Scientist: How does a small helical protein cover a site where oily methionines and aromatic rings lie among charged side chains? The target is a DUF5688 family protein from Bacillota, and the binder is an 86-residue minibinder.

Target: MRIDEYIVPENVIPIIRNKQVLEGMPENTPFVKKEDLVVLFRIEIPSVTEDQISLIQVTDEIMESWGMSVQDIYEKSLKNMQERDYIKIYTMDSVISSMMFGTEEQEVSENVLEQIENPFLVVTSKNHINGAVGILDTDKLREISEMIGDDLYILPSSIHECATRFAA

Starting binder: GPMKALIALLKQIAAELKDDDVDENAIIESLLDELEDLAKLVEKYEKEGDKKQLQKAKKAFVKVAKDIIERLFMKQIKKEIDEALN

Colleague: All structures and binding effects here are computed rather than measured, and may be mistaken. Binder helix 1 meets target Met100 and Phe101, while helix 3 runs from there past target Ile96 and Phe120 to Tyr153, Leu155 and Arg165. Throughout, residues numbered above 86 are the target's, and the others are the binder's.

Scientist: Glu70 rests on Phe120, and Glu80 grazes Leu155, both from helix 3. How does changing Glu70 to Ile and Glu80 to Val affect binding?

Colleague: It erodes predicted binding. Ile70 still meets Phe120, but Val80 has no lasting partner. Lys66 gains a hydrogen bond to the Glu117 backbone, yet it and Ile69 leave Phe120, and Phe73 leaves Arg165. The lost packing may outweigh that bond.

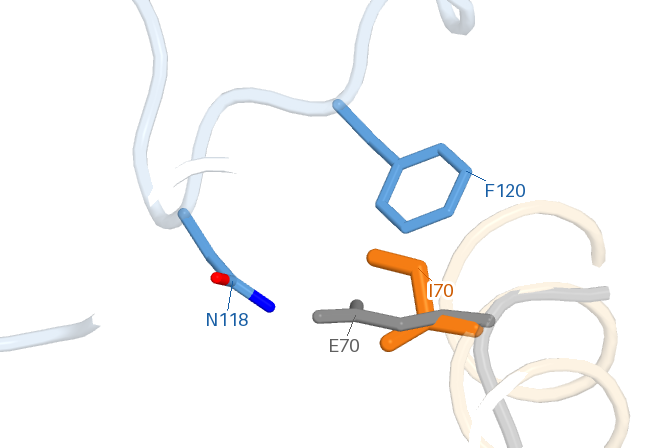
Glu70 to Ile near target Asn118 and Phe120, with the old side chain gray, the new one orange and target residues blue. Only one of the repeated predictions is pictured each time, with dashes for its possible hydrogen bonds; only those that persist from model to model count as bonds in the text.

Scientist: Leu6, in helix 1, touches Met100. With Leu6 to Ile, plus Glu70 to Gln beside Phe120, does the binder hold on differently?

Colleague: Yes, it is predicted to lose much of its hold. No reliable bound arrangement emerges, so contacts cannot show which replacement is responsible.

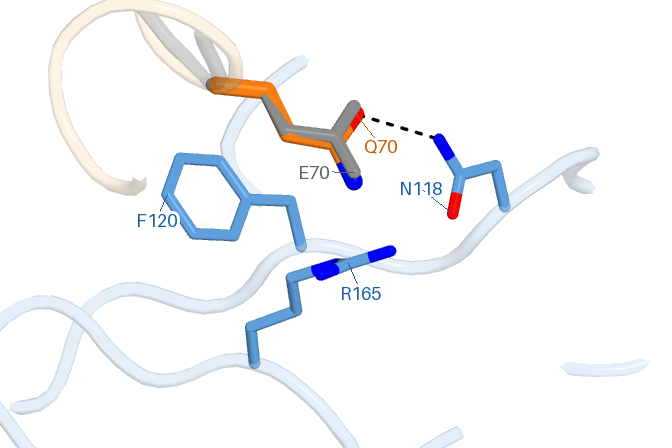
Glu70 to Gln near target Asn118, Phe120 and Arg165.

Scientist: In helix 3, Ile69 lies against Ile96 and Phe120, while Leu72 has no regular partner. What is the impact of Ile69 to Ala and Leu72 to Tyr?

Colleague: Computed binding strength falls sharply, and the mutant's placement is uncertain. Alanine may leave a hollow, or tyrosine may fit poorly.

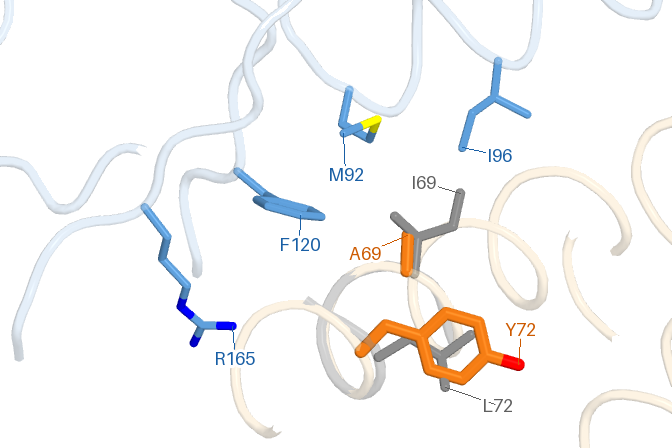
Ile69 to Ala and Leu72 to Tyr near target Met92, Ile96, Phe120 and Arg165.

Scientist: Return to the glutamates by Phe120 and Leu155. Would Glu70 to Gln with Glu80 to Leu make a stronger or weaker candidate?

Colleague: Weaker, the prediction suggests. Gln70 keeps Phe120, and Leu80 still only skims Leu155. Lys66 loses Phe120 and Ile77 loses Leu155, so looser neighboring packing may be the cost.

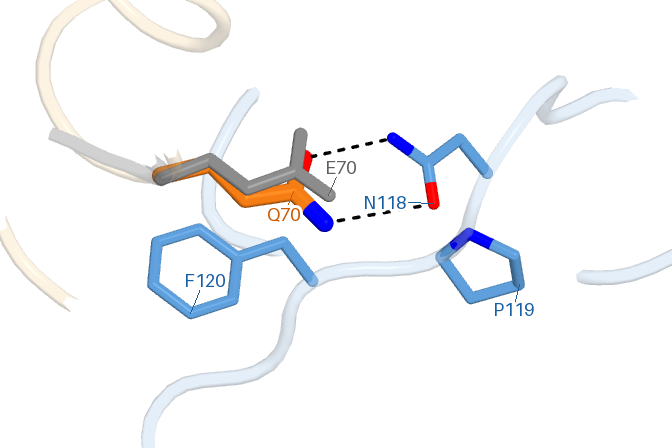
Glu70 to Gln near target Asn118, Pro119 and Phe120.

Scientist: In helix 1, Pro2 touches Met100, and Leu9 makes no lasting target contact. How does Pro2 to Arg with Leu9 to Phe rank against the parent, our best design so far?

Colleague: Below it in predicted binding. Arg2 keeps Met100, Phe9 adds no contact, and distant Phe73 loses Arg165. The local contacts offer little explanation.

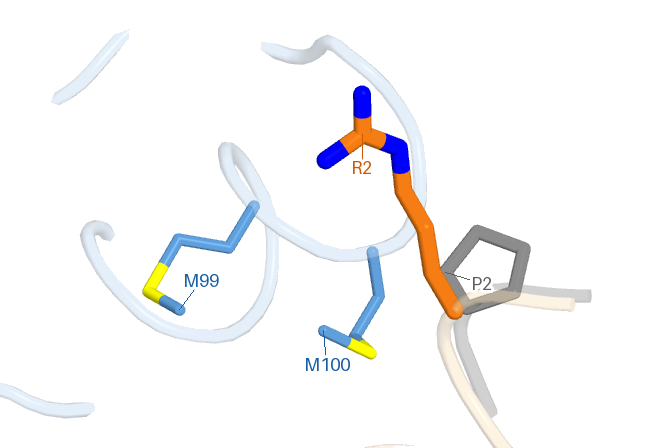
Pro2 to Arg near target Met99 and Met100.

Scientist: Leu6 meets Met100, and Val62 in helix 3 nestles among Asp93, Ile96, Ser97 and Phe101. Is the binder improved by Leu6 to Phe and Val62 to His?

Colleague: It appears not; modelled binding worsens greatly, with no dependable placement. A larger, polar histidine may not fit valine's niche, though neither replacement is isolated.

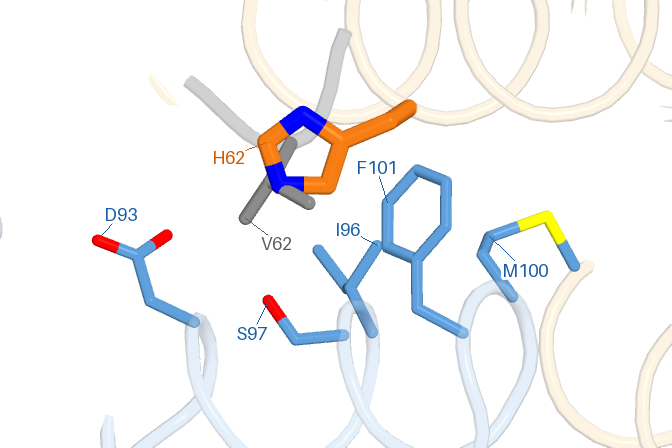
Val62 to His near target Asp93, Ile96, Ser97, Met100 and Phe101.

Scientist: Along helix 3, Lys66 touches Phe120 and forms a salt bridge with Asp93, Ile69 covers Ile96 and Phe120, and Gln76 meets Leu155. What do Lys66 to Thr, Ile69 to Lys and Gln76 to Arg do?

Colleague: They boost predicted binding, and this mutant becomes the parent. Thr66 and Lys69 both reach Met92, Lys69 also touches Ile96, and Arg76 stays on Leu155. Lysine's hydrocarbon stem can pack against oily groups, and covering Met92 may repay the lost salt bridge, but the three replacements share the credit.

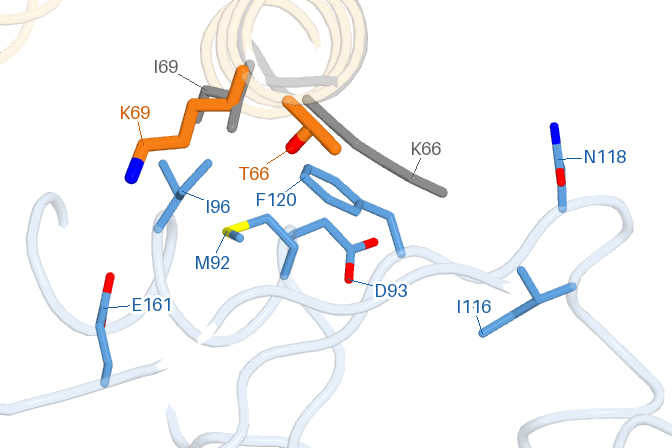
Lys66 to Thr and Ile69 to Lys near target Met92, Asp93, Ile96 and Phe120.

Scientist: Leu6 sits on Met100, while Ile81, late in helix 3, has no steady partner. With Leu6 to Phe and Ile81 to Lys, does the hold change?

Colleague: Yes, it is expected to hold on better, and both replacements carry forward. Phe6 spans Ile96, Met99 and Met100, while Lys81 lies against Tyr153 and hydrogen bonds to it. Met3 takes over from Pro2 on Met100. Both ends of the interface plausibly benefit, which casts suspicion on His62 in the earlier Phe6 mutant.

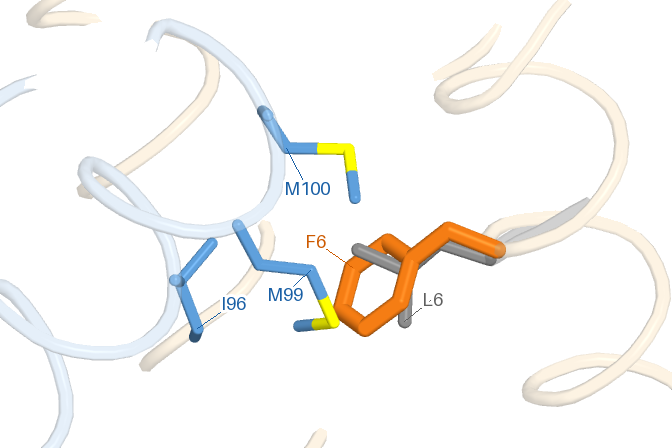
Leu6 to Phe near target Ile96, Met99 and Met100.

Scientist: Phe6 covers that patch, and Phe73 in helix 3 now touches Phe120, Tyr153, Leu155, Ala163, Thr164 and Arg165. What is the effect of Phe6 to Met and Phe73 to Leu?

Colleague: Predicted binding strength decreases. Met6 misses Met99, and Leu73 gains Met92 but gives up Tyr153, Thr164 and Arg165. Among other shifts, Glu70 loses the salt bridge it makes with Arg165 in the parent. Broad rings probably fill these surfaces better.

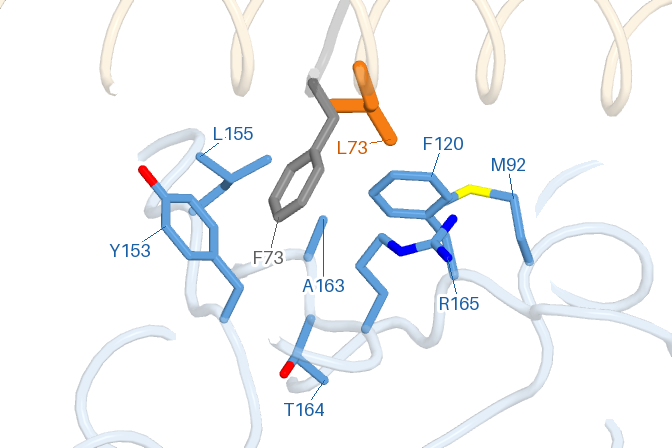
Phe73 to Leu near target Met92, Phe120, Tyr153, Leu155 and Arg165.

Scientist: So Glu70 pairs with Arg165 and touches Phe120, while Glu80 just brushes Leu155. Is Glu70 to Gln with Glu80 to Ile stronger or weaker?

Colleague: Stronger, by prediction, and it becomes the parent. Gln70 keeps both partners, trading the salt bridge for a hydrogen bond, and Ile80 settles onto Leu155. That oily contact, which neither valine nor leucine established earlier, may explain the gain. However, the parent has changed since then, and Gln70 also appears in poorer mutants, so context seems to matter.

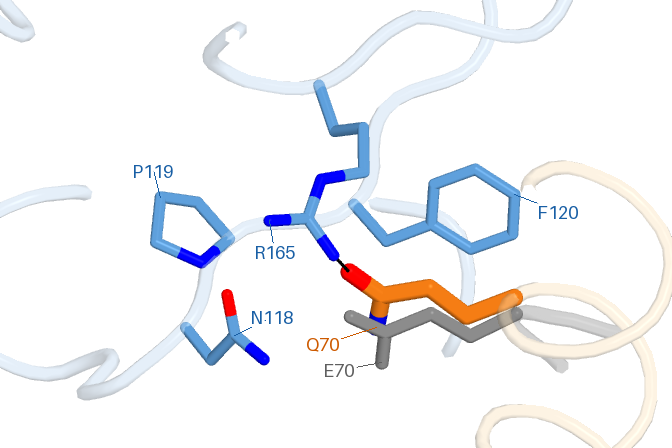
Glu70 to Gln near target Asn118, Pro119, Phe120 and Arg165.

Scientist: Phe6 lies across Ile96, Met99 and Met100, and Thr66 meets Met92. Where does Phe6 to Arg with Thr66 to Ile rank?

Colleague: Far below the parent in modelled binding. Arg6 keeps Met99 and Met100 but loses Ile96, which Val62 picks up. Ile66 shifts to Asp93, and Lys69 also leaves Met92. Putting charge on an oily patch and uncovering Met92 could both hurt.

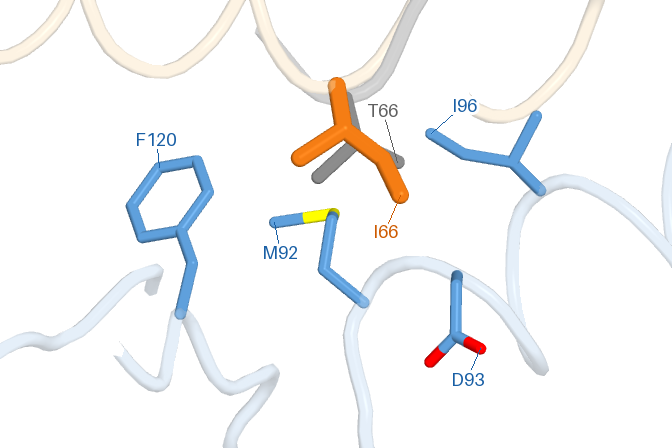
Thr66 to Ile near target Met92, Asp93, Ile96 and Phe120.

Scientist: Lys69 now touches Met92, while Gln70 rests on Phe120 and hydrogen bonds to Arg165. Do Lys69 to Ile and Gln70 to Met improve things?

Colleague: Apparently not; predicted binding worsens. Ile69 adds Ile96 and Phe120, and Met70 keeps both neighbors without the hydrogen bond. Met74 leaves Tyr153 and Arg165, and Ile80 leaves Leu155. The added oily contact seemingly cannot repay those losses.

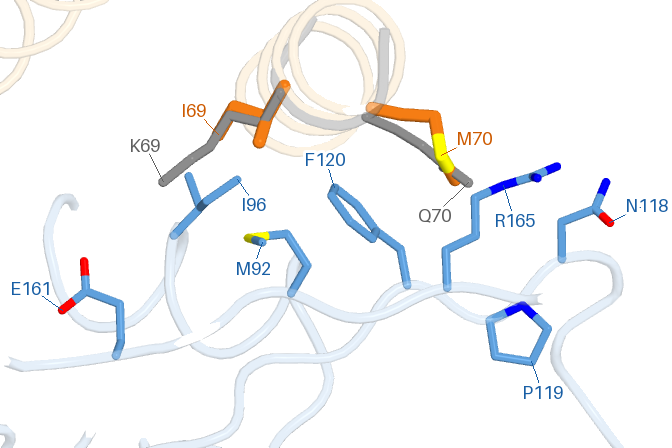
Lys69 to Ile and Gln70 to Met near target Met92, Ile96, Phe120 and Arg165.

Scientist: Gln70 bonds to Arg165, and Ile77, further along helix 3, sits against Tyr153 and Leu155. How do Gln70 to Asp and Ile77 to Val change binding?

Colleague: They severely erode computed binding, and the binder sits differently. Asp70 hydrogen bonds to Asn118 instead, and Val77 has no stable contact. Both side chains are shorter and may fail to reach the old partners.

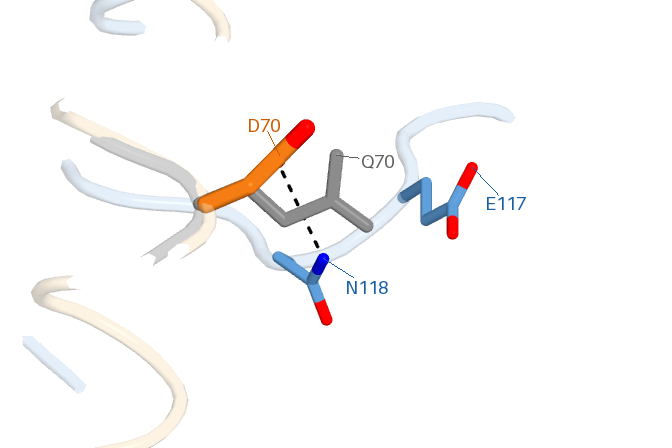
Gln70 to Asp near target Glu117 and Asn118, with the old binder laid onto the new pose.

Scientist: Take Phe6 on the Met100 patch, Gln70 by Phe120 and Arg165, and Ile77 on Tyr153 and Leu155. Does the hold differ with Phe6 to Trp, Gln70 to Glu and Ile77 to Met?

Colleague: Yes, the predicted hold is far weaker, with no trustworthy complex to inspect. Earlier parents accommodate Glu70, so tryptophan's bulk or methionine's flexibility may be at fault, but that is conjecture.

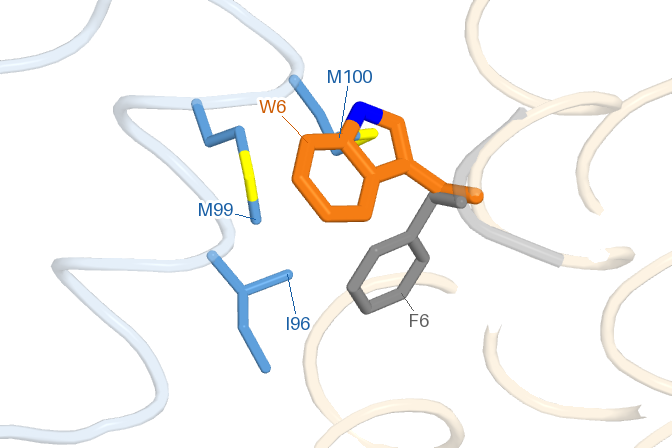
Phe6 to Trp near target Ile96, Met99 and Met100, with the mutant laid onto the parent's pose.

Scientist: Phe61, in helix 3, leans on Met100 and Phe101, and Gln70 on Phe120 and Arg165. What impact do Phe61 to Met and Gln70 to Trp have?

Colleague: Expected binding strength drops. Met61 keeps both partners, but Trp70 retains only Phe120. Thr66 and Lys69 lose Met92, and Met74 loses Tyr153, suggesting that the large ring may nudge the helix aside.

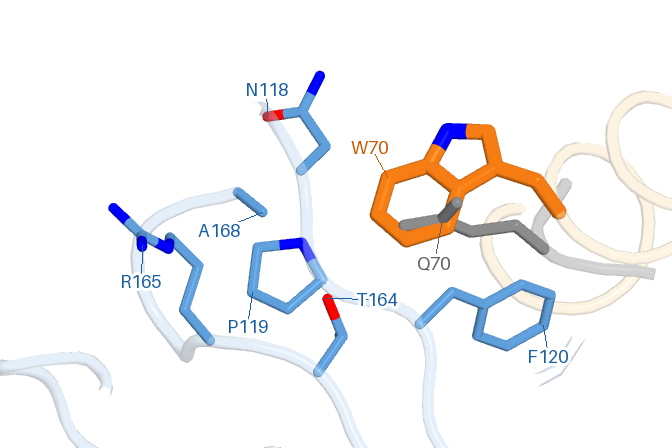
Gln70 to Trp near target Asn118, Phe120, Thr164 and Arg165.

Scientist: Met74, also in helix 3, touches Tyr153 and Arg165, and Lys81 hydrogen bonds to Tyr153. Would Met74 to Leu with Lys81 to Met be stronger or weaker?

Colleague: Neither; it is predicted to be about equivalent, so the parent stays. Leu74 keeps only Arg165, Met81 touches Tyr153 without the hydrogen bond, and Arg76 loses its bond to the Pro156 backbone. These bonds may contribute little, or the effects may offset each other.

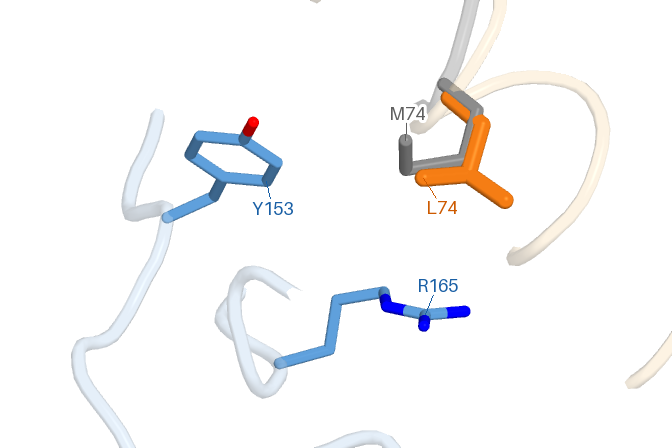
Met74 to Leu near target Tyr153 and Arg165.

Scientist: Which design comes out best overall?

Colleague: The one carrying Leu6 to Phe, Lys66 to Thr, Ile69 to Lys, Glu70 to Gln, Gln76 to Arg, Glu80 to Ile and Ile81 to Lys. Its predicted binding is far better than the starting binder's, and its interface is modelled with confidence.

Final binder: GPMKAFIALLKQIAAELKDDDVDENAIIESLLDELEDLAKLVEKYEKEGDKKQLQKAKKAFVKVATDIKQRLFMKRIKKIKDEALN

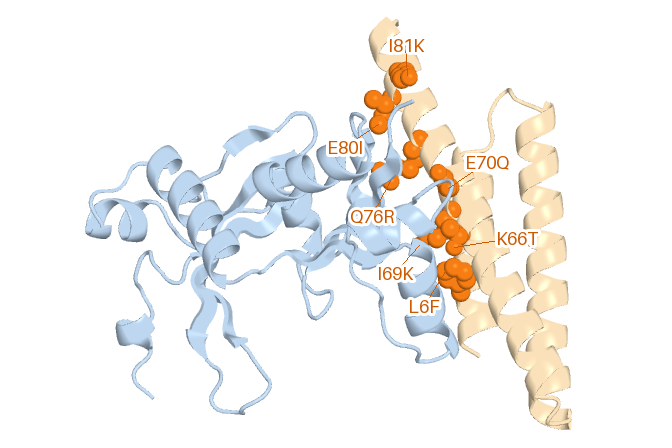
The whole final complex, with the target pale blue, the binder pale orange and side chains that differ from the start as orange spheres.

Scientist: What does this target want from a binder?

Colleague: The predictions favor phenylalanine at binder position 6, over Ile96, Met99 and Met100, and at 73, between Phe120 and the target's strands. Phe61 and compact Val62 cover Phe101, Thr66 and Lys69 cover Met92, and isoleucines at 77 and 80 meet Leu155. Position 70 seems to suit a polar side chain long enough to bond with Arg165, while 74 and 81 look more tolerant.

Since replacements come in groups, the warnings are inferences. The predictions disfavor arginine or tryptophan at 6, histidine at 62, smaller side chains at 73 and 77, alanine at 69, and oily, bulky or short ones at 70.